# Designing a nanobody against a bacterial XRE-family antidote protein

The target is a bacterial plasmid maintenance system antidote protein of the XRE family.

Target sequence: MFMRAVHPGQVLKDELGELGITPTEFSRQIEVPPNRVSQIIAGKRSITGDTALRFGHWFGTDPQFWLNLQAQFDLAQADKETGDTIRHLPTRASLPPQPEQPRIV

Starting nanobody, numbered sequentially rather than by an antibody scheme: EVQLVESGGGLVQPGGSLTLSCAASGFTFGLYRMAWYRQAPGKKRELVAGILLAGGARYMDSVKGRFTISRDNAKNSVYLQMNSLRAEDTAVYYCAAKDVRDPDTLYWGQGTLVTVSS

The predicted pose of the binder on its target:
């Protein structure tokens, strides 16, 4: 079950606000167009690998942190939209048991 | 369940230093804002320092330049380095955690006593 999630853009907005740096100056320092940062902050744009690397380098954090936030948000949104339908689908456990096979040399 | 356990308090002379530690368990540490609060006898609990998920930190005015908050997500721990301690820093210090996904959820540790006296 996925709990309520926060968009990574809100986390970014809060971090930049605490450091006193504008999104525009942040964009300049990580060499991305200002609209990329503003769209992420507004919740309109996802964090991808390139963006996570730039954020991780600038903040001094593991880039995986930013991708994990995005993944948790994506799962929460998908669960909200189609989660009940998905939970009624069959699982691997509905397949017949398969005999154990010895390792082939 | 969420648990926060503070350590590192004690008796120290004015001008001295202490490092407080807070070990966290029972939740996804990286999704929590962490903070140190303190409460002196007869006074309200007050925010001393807070730290966001990616390390953005803030401090109350009277401790700026003397105290440093930090976090180690791999060890599920938050720290408060206290330098140039003064008598008015005497208090019980509490670790606090707030889930960024649920702003109404706030967890507290049991506190560690810091006494600054000759």

Every structure and every statement about binding here is a prediction from a computed model, not a measurement.

## Round 1: R33P and R101Y

The predicted affinity of the R33P and R101Y variant comes out behind that of the starting design, which remains the current lead. Originally, R33 in CDR1 forms a salt bridge with target D14, and R101 in CDR3 rests against target R4 and A5. The variant cannot be placed reliably on the target, and the two edits' effects cannot be separated.

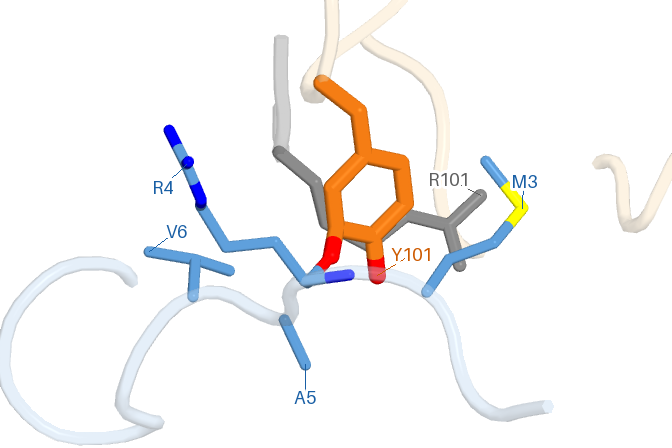
R101Y beside target M3, R4, A5 and V6, with the old side chain gray, the new one orange and target residues blue. These views use one predicted model apiece and draw its polar contacts as dashes; a bond that most other predictions lack is treated as absent in the text.

## Round 2: L31N

Computed scoring places L31N, in CDR1, about level with the current lead, and it is not kept. L31 grazes target L69 and Q72, whereas N31 meets target F65 in a shifted pose. Binder R33 gains bonds to target V11 and E15 while CDR2 loses some packing, so gains and losses may cancel.

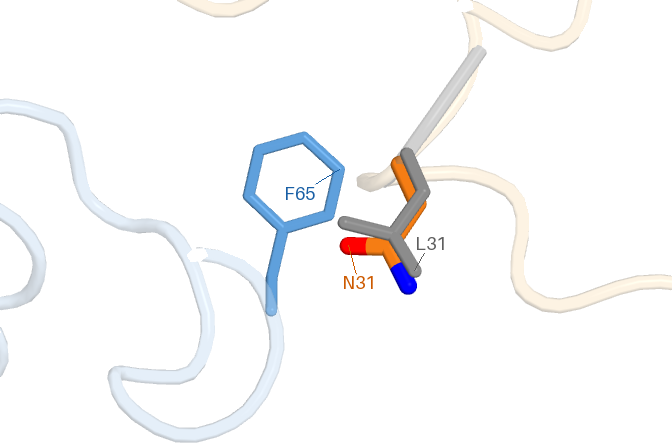
L31N near target F65, with the old binder laid onto the new pose.

## Round 3: L52H

L52H leaves the binder's predicted hold on the target far looser and is dropped. L52, in CDR2, lies against the target's helical residues D14, E15 and E18. Histidine yields no dependable pose, but a rigid polar ring plausibly fits their carbon stems less well than leucine does.

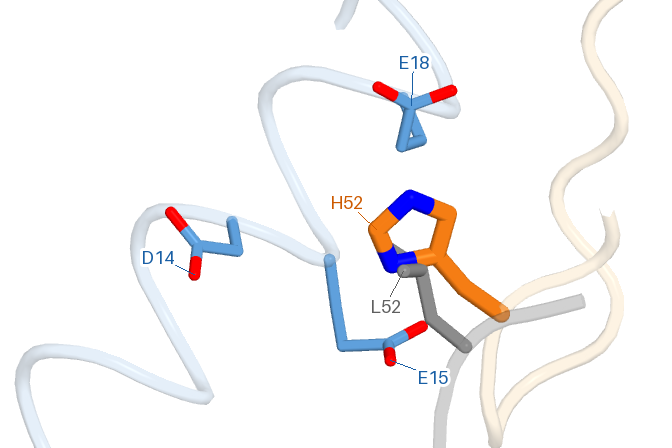
L52H beside target D14, E15 and E18.

## Round 4: G55I

The G55I variant is expected to bind far less tightly than the current lead, so glycine stays. G55, in CDR2, only brushes target E15, and the variant has no trustworthy placement. The loop may need glycine's backbone freedom, or may lack room for a branched side chain.

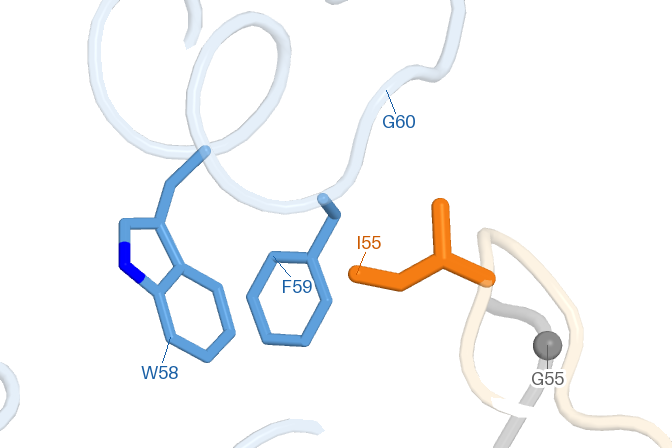
G55I near target W58, F59 and G60.

## Round 5: L52E

In modelled affinity, L52E falls far behind the current lead and is discarded. Leucine's packing against target D14, E15 and E18 gives way to an uncertain pose. A negative charge among these acidic residues is a likely source of repulsion.

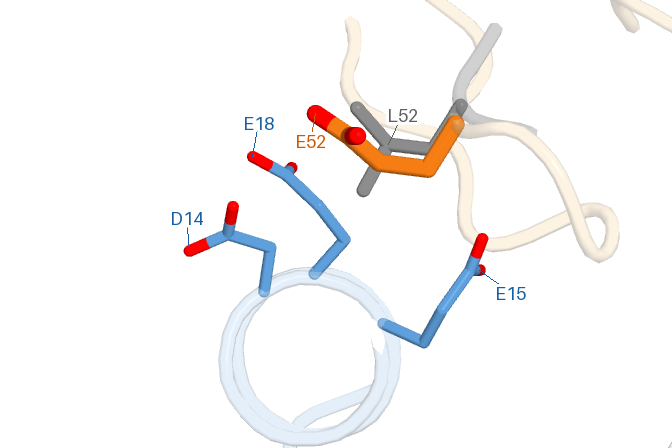
L52E with target D14, E15 and E18.

## Round 6: G56A

The prediction places G56A far above the current lead, and this variant takes over. The CDR2 position keeps its backbone hydrogen bond to target E15 and now also nestles against target E15, E18 and L19. The added methyl group appears to fill a small gap, and alanine may also steady the loop.

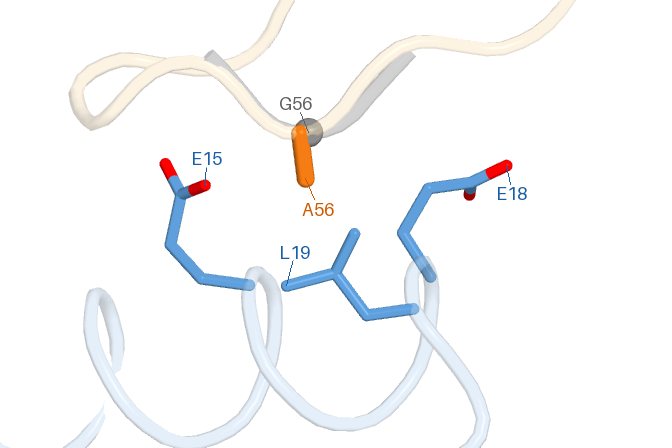
G56A beside target E15, E18 and L19.

## Round 7: A54N

A54N greatly loosens the computed hold relative to the current lead and is not adopted. A54, in CDR2, hydrogen-bonds through its backbone to target E15 and tucks against target E15, F59 and W66. No reliable pose emerges with asparagine, which is probably too large or too polar for this partly aromatic recess.

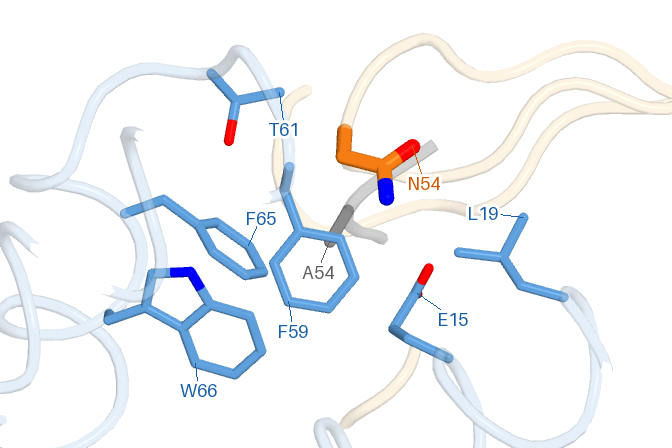
A54N among target E15, L19, F59, T61, F65 and W66.

## Round 8: R58E

The R58E variant is predicted to bind less tightly than the current lead, so arginine stays. In the lead, R58 of CDR2 lies along target E18 and forms a salt bridge with it. Glutamate instead puts a like charge near that residue, presumably turning attraction into repulsion.

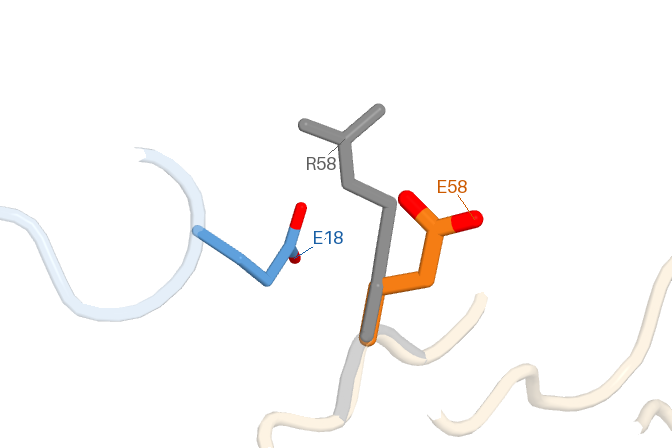
R58E beside target E18.

## Round 9: R33E and L53A

With R33E and L53A, predicted affinity comes out far behind the current lead, and neither is kept. Binder position 33 loses its salt bridge to target D14. In CDR2, A53 retains the backbone hydrogen bond to target E15 and contact with target F65, but no longer reaches target V11. Binder L31 gains contact with target F65.

Lost hydrophobic packing and an extra acid near an acidic helix could both contribute, but their shares are unknown.

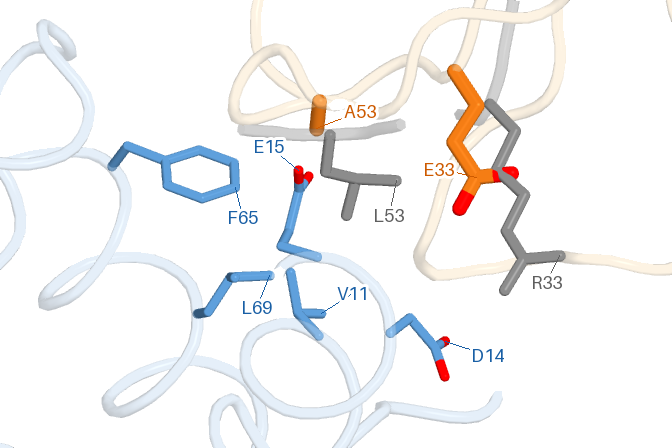
L53A and R33E with target V11, D14, E15, F65 and L69.

## Round 10: G30L and R101I

Modelling puts G30L with R101I roughly level with the current lead, which is unchanged. In CDR1, G30 skims target F65, while L30 leans on target L69. In CDR3, R101 meets target R4, and I101 adds target A5. Binder A54 also gains target F65, and binder D99 forms a salt bridge with target R4. These added contacts do not explain the even result.

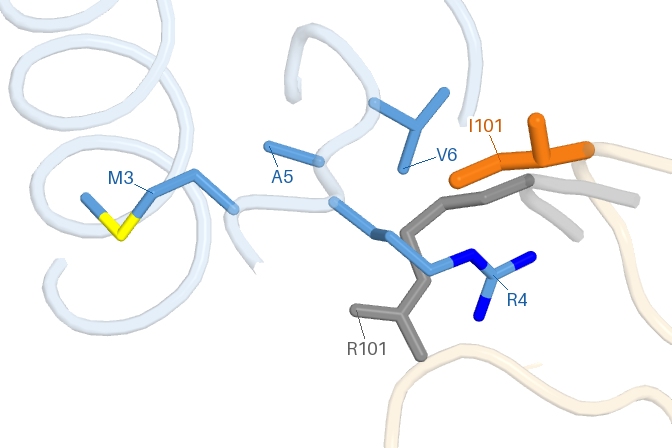
R101I beside target M3, R4, A5 and V6.

## Round 11: T28F

T28F leaves the predicted hold about as it was and is not carried forward. T28, in CDR1, scarcely reaches target Q72, while phenylalanine rests against it. A ring laid on a polar side chain may bury too little hydrophobic surface to matter.

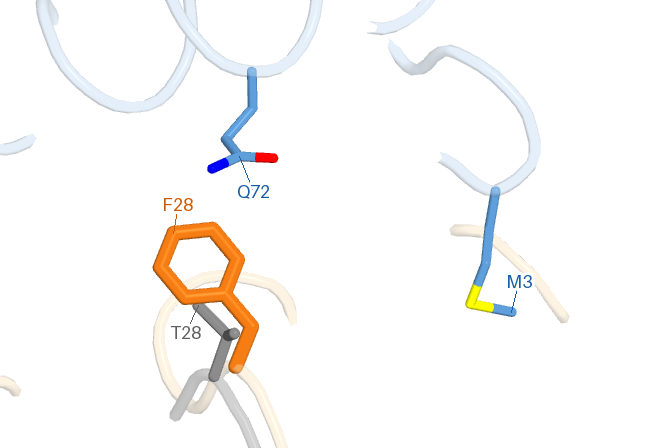
T28F near target M3 and Q72.

## Round 12: D102N

The D102N variant is expected to bind about as well as the current lead, which stays in place. D102, in CDR3, sits against target R4 and forms a salt bridge with it, whereas asparagine makes no lasting contact. The bridge seems to add little, perhaps because pairing charges costs them favorable interactions with water.

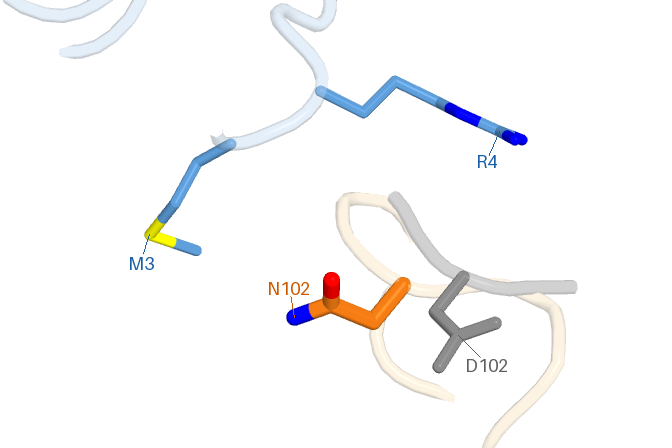
D102N near target M3 and R4.

## Round 13: T28I and L52G

The computed affinity of the T28I and L52G variant trails the current lead, and both edits are dropped. Binder position 28 grazes target Q72 before and after. Position 52 gives up its packing on target D14, E15 and E18, keeping only a glancing contact with E15. That loss is the likelier cause, although L52G is not tested alone.

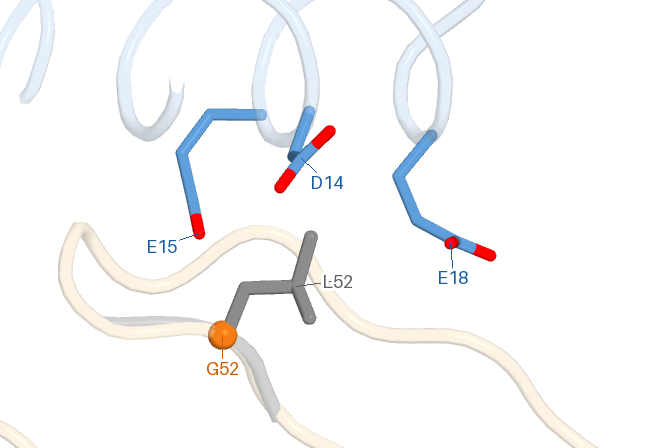
L52G beside target D14, E15 and E18.

## Round 14: L52Y

Computed scoring places L52Y far below the current lead, so leucine stays. Where leucine fits against target D14, E15 and E18, tyrosine gives no credible pose. Taken with histidine, glutamate and glycine, this suggests that the site prefers a medium-sized aliphatic side chain.

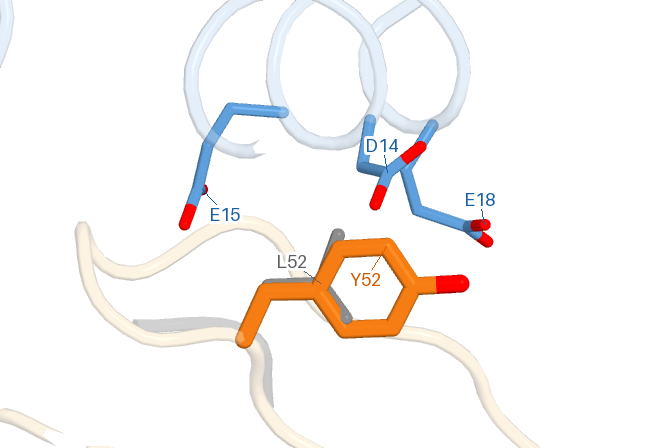
L52Y against target D14, E15 and E18.

## Round 15: R33N and T105I

R33N and T105I together leave the predicted hold tighter, and both enter the current lead. N33 gives up arginine's salt bridge to target D14 and has no persistent target contact. In CDR3, T105 has none either, while I105 just reaches target R4. The contacts do not readily explain the gain, and neither edit can take the credit alone.

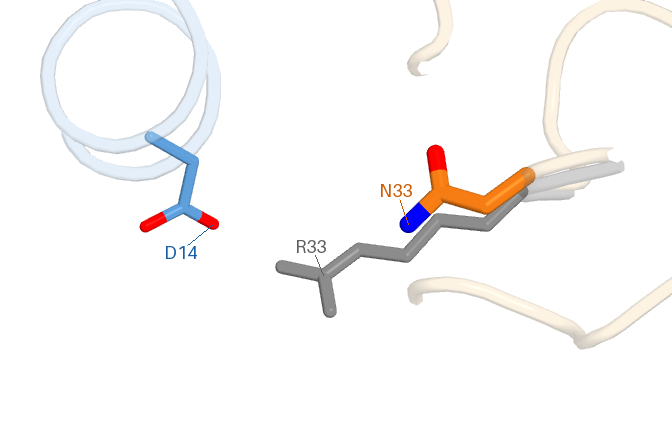
R33N near target D14.

## Round 16: G30F

The G30F variant is predicted to bind more tightly than the current lead and replaces it. Glycine only skims target F65, but the new ring lies across target F65, N68 and L69, and neighboring binder L31 settles against target Q72. A broad aromatic side chain plausibly covers this largely hydrophobic helical patch in a way glycine cannot.

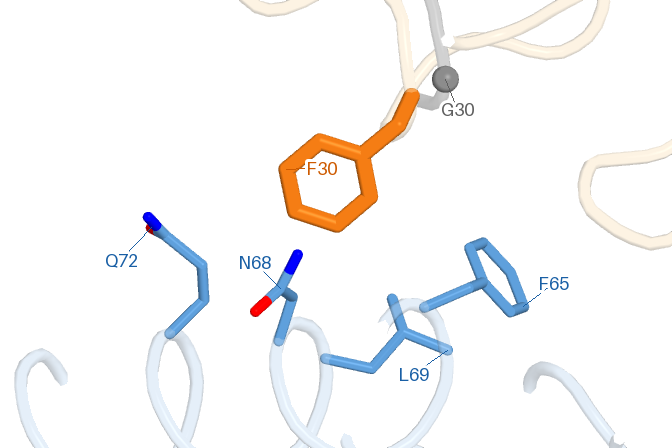
G30F beside target F65, N68, L69 and Q72.

## Round 17: P103G

In predicted affinity, P103G comes out behind the current lead and is set aside. Neither residue at this CDR3 position stays in contact with the target, yet binder R101 loses its packing against target R4. Proline restricts the backbone and glycine frees it, so P103 may help by holding the loop in shape.

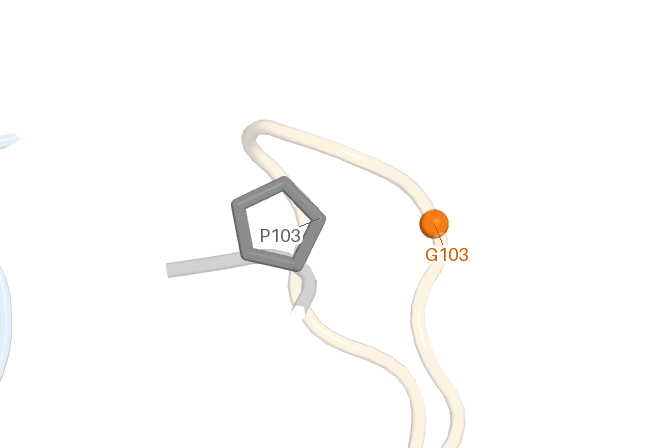
P103G, with the old binder laid onto the new pose and no target residue close enough to draw.

## Round 18: F30I and R101D

The model ranks F30I with R101D far below the current lead, and neither is kept. I30 retains target F65 but loses target N68 and L69, and binder L31 loses its packing on target Q72. Where R101 lies along target R4, A5 and V6, aspartate only brushes the first two. Shorter side chains appear to thin both patches, but the cost cannot be divided between them.

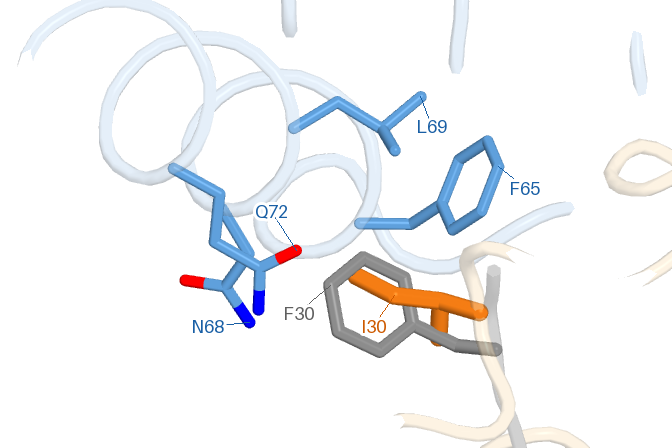
F30I beside target F65, N68, L69 and Q72.

## Round 19: N33R

N33R leaves the modelled hold essentially as it was, so the current lead keeps asparagine. Arginine restores the salt bridge to target D14 where N33 has no stable contact, apparently with little net benefit. This hints that T105I matters more in round 15, although the comparison now includes F30.

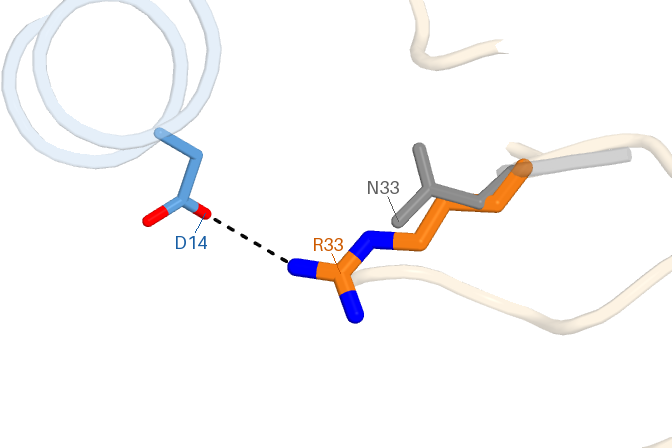
N33R beside target D14.

## The resulting design

The best design overall is the lead from round 16, carrying G30F, R33N, G56A and T105I. It is predicted to bind far more tightly than the start, and its interface is modelled with confidence.

Final sequence: EVQLVESGGGLVQPGGSLTLSCAASGFTFFLYNMAWYRQAPGKKRELVAGILLAGAARYMDSVKGRFTISRDNAKNSVYLQMNSLRAEDTAVYYCAAKDVRDPDILYWGQGTLVTVSS

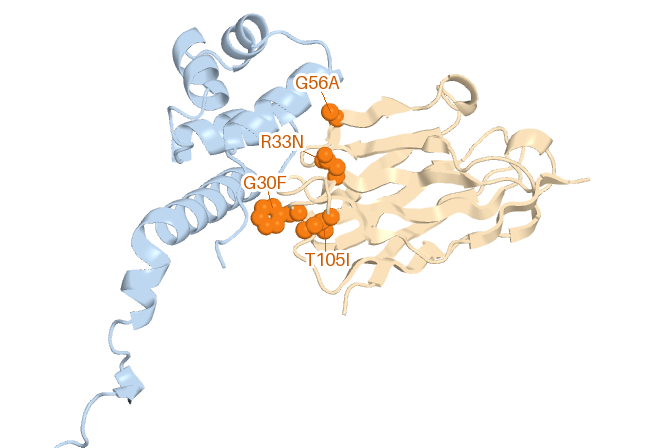
The whole final complex, with the target pale blue, the binder pale orange and side chains that differ from the start as orange spheres.

## What this target wants from a binder

The predictions favor a closely fitted CDR2, in which the backbones of binder L53, A54 and A56 hydrogen-bond to target E15. Leucine suits position 52, against target D14, E15 and E18, and probably position 53, against target V11 and F65. Small residues suit the next stretch: alanine at 54 beside the target's aromatic rings, glycine at 55, and alanine rather than glycine at 56. Arginine at 58 complements target E18.

In CDR1, the predictions favor phenylalanine at 30, spanning target F65, N68 and L69. In CDR3, they favor a loop that keeps P103 and lays V100, R101 and I105 along the target segment from R4 to V6, though the side-chain preferences of those three are less certain. The salt bridges from binder positions 33 and 102 appear dispensable.

The predictions argue against rings or an acid at binder position 52, larger residues at 54 and 55, a negative charge at 58, and glycine at 103. Overall, they favor side chains sized to the available space over contacts added for their own sake.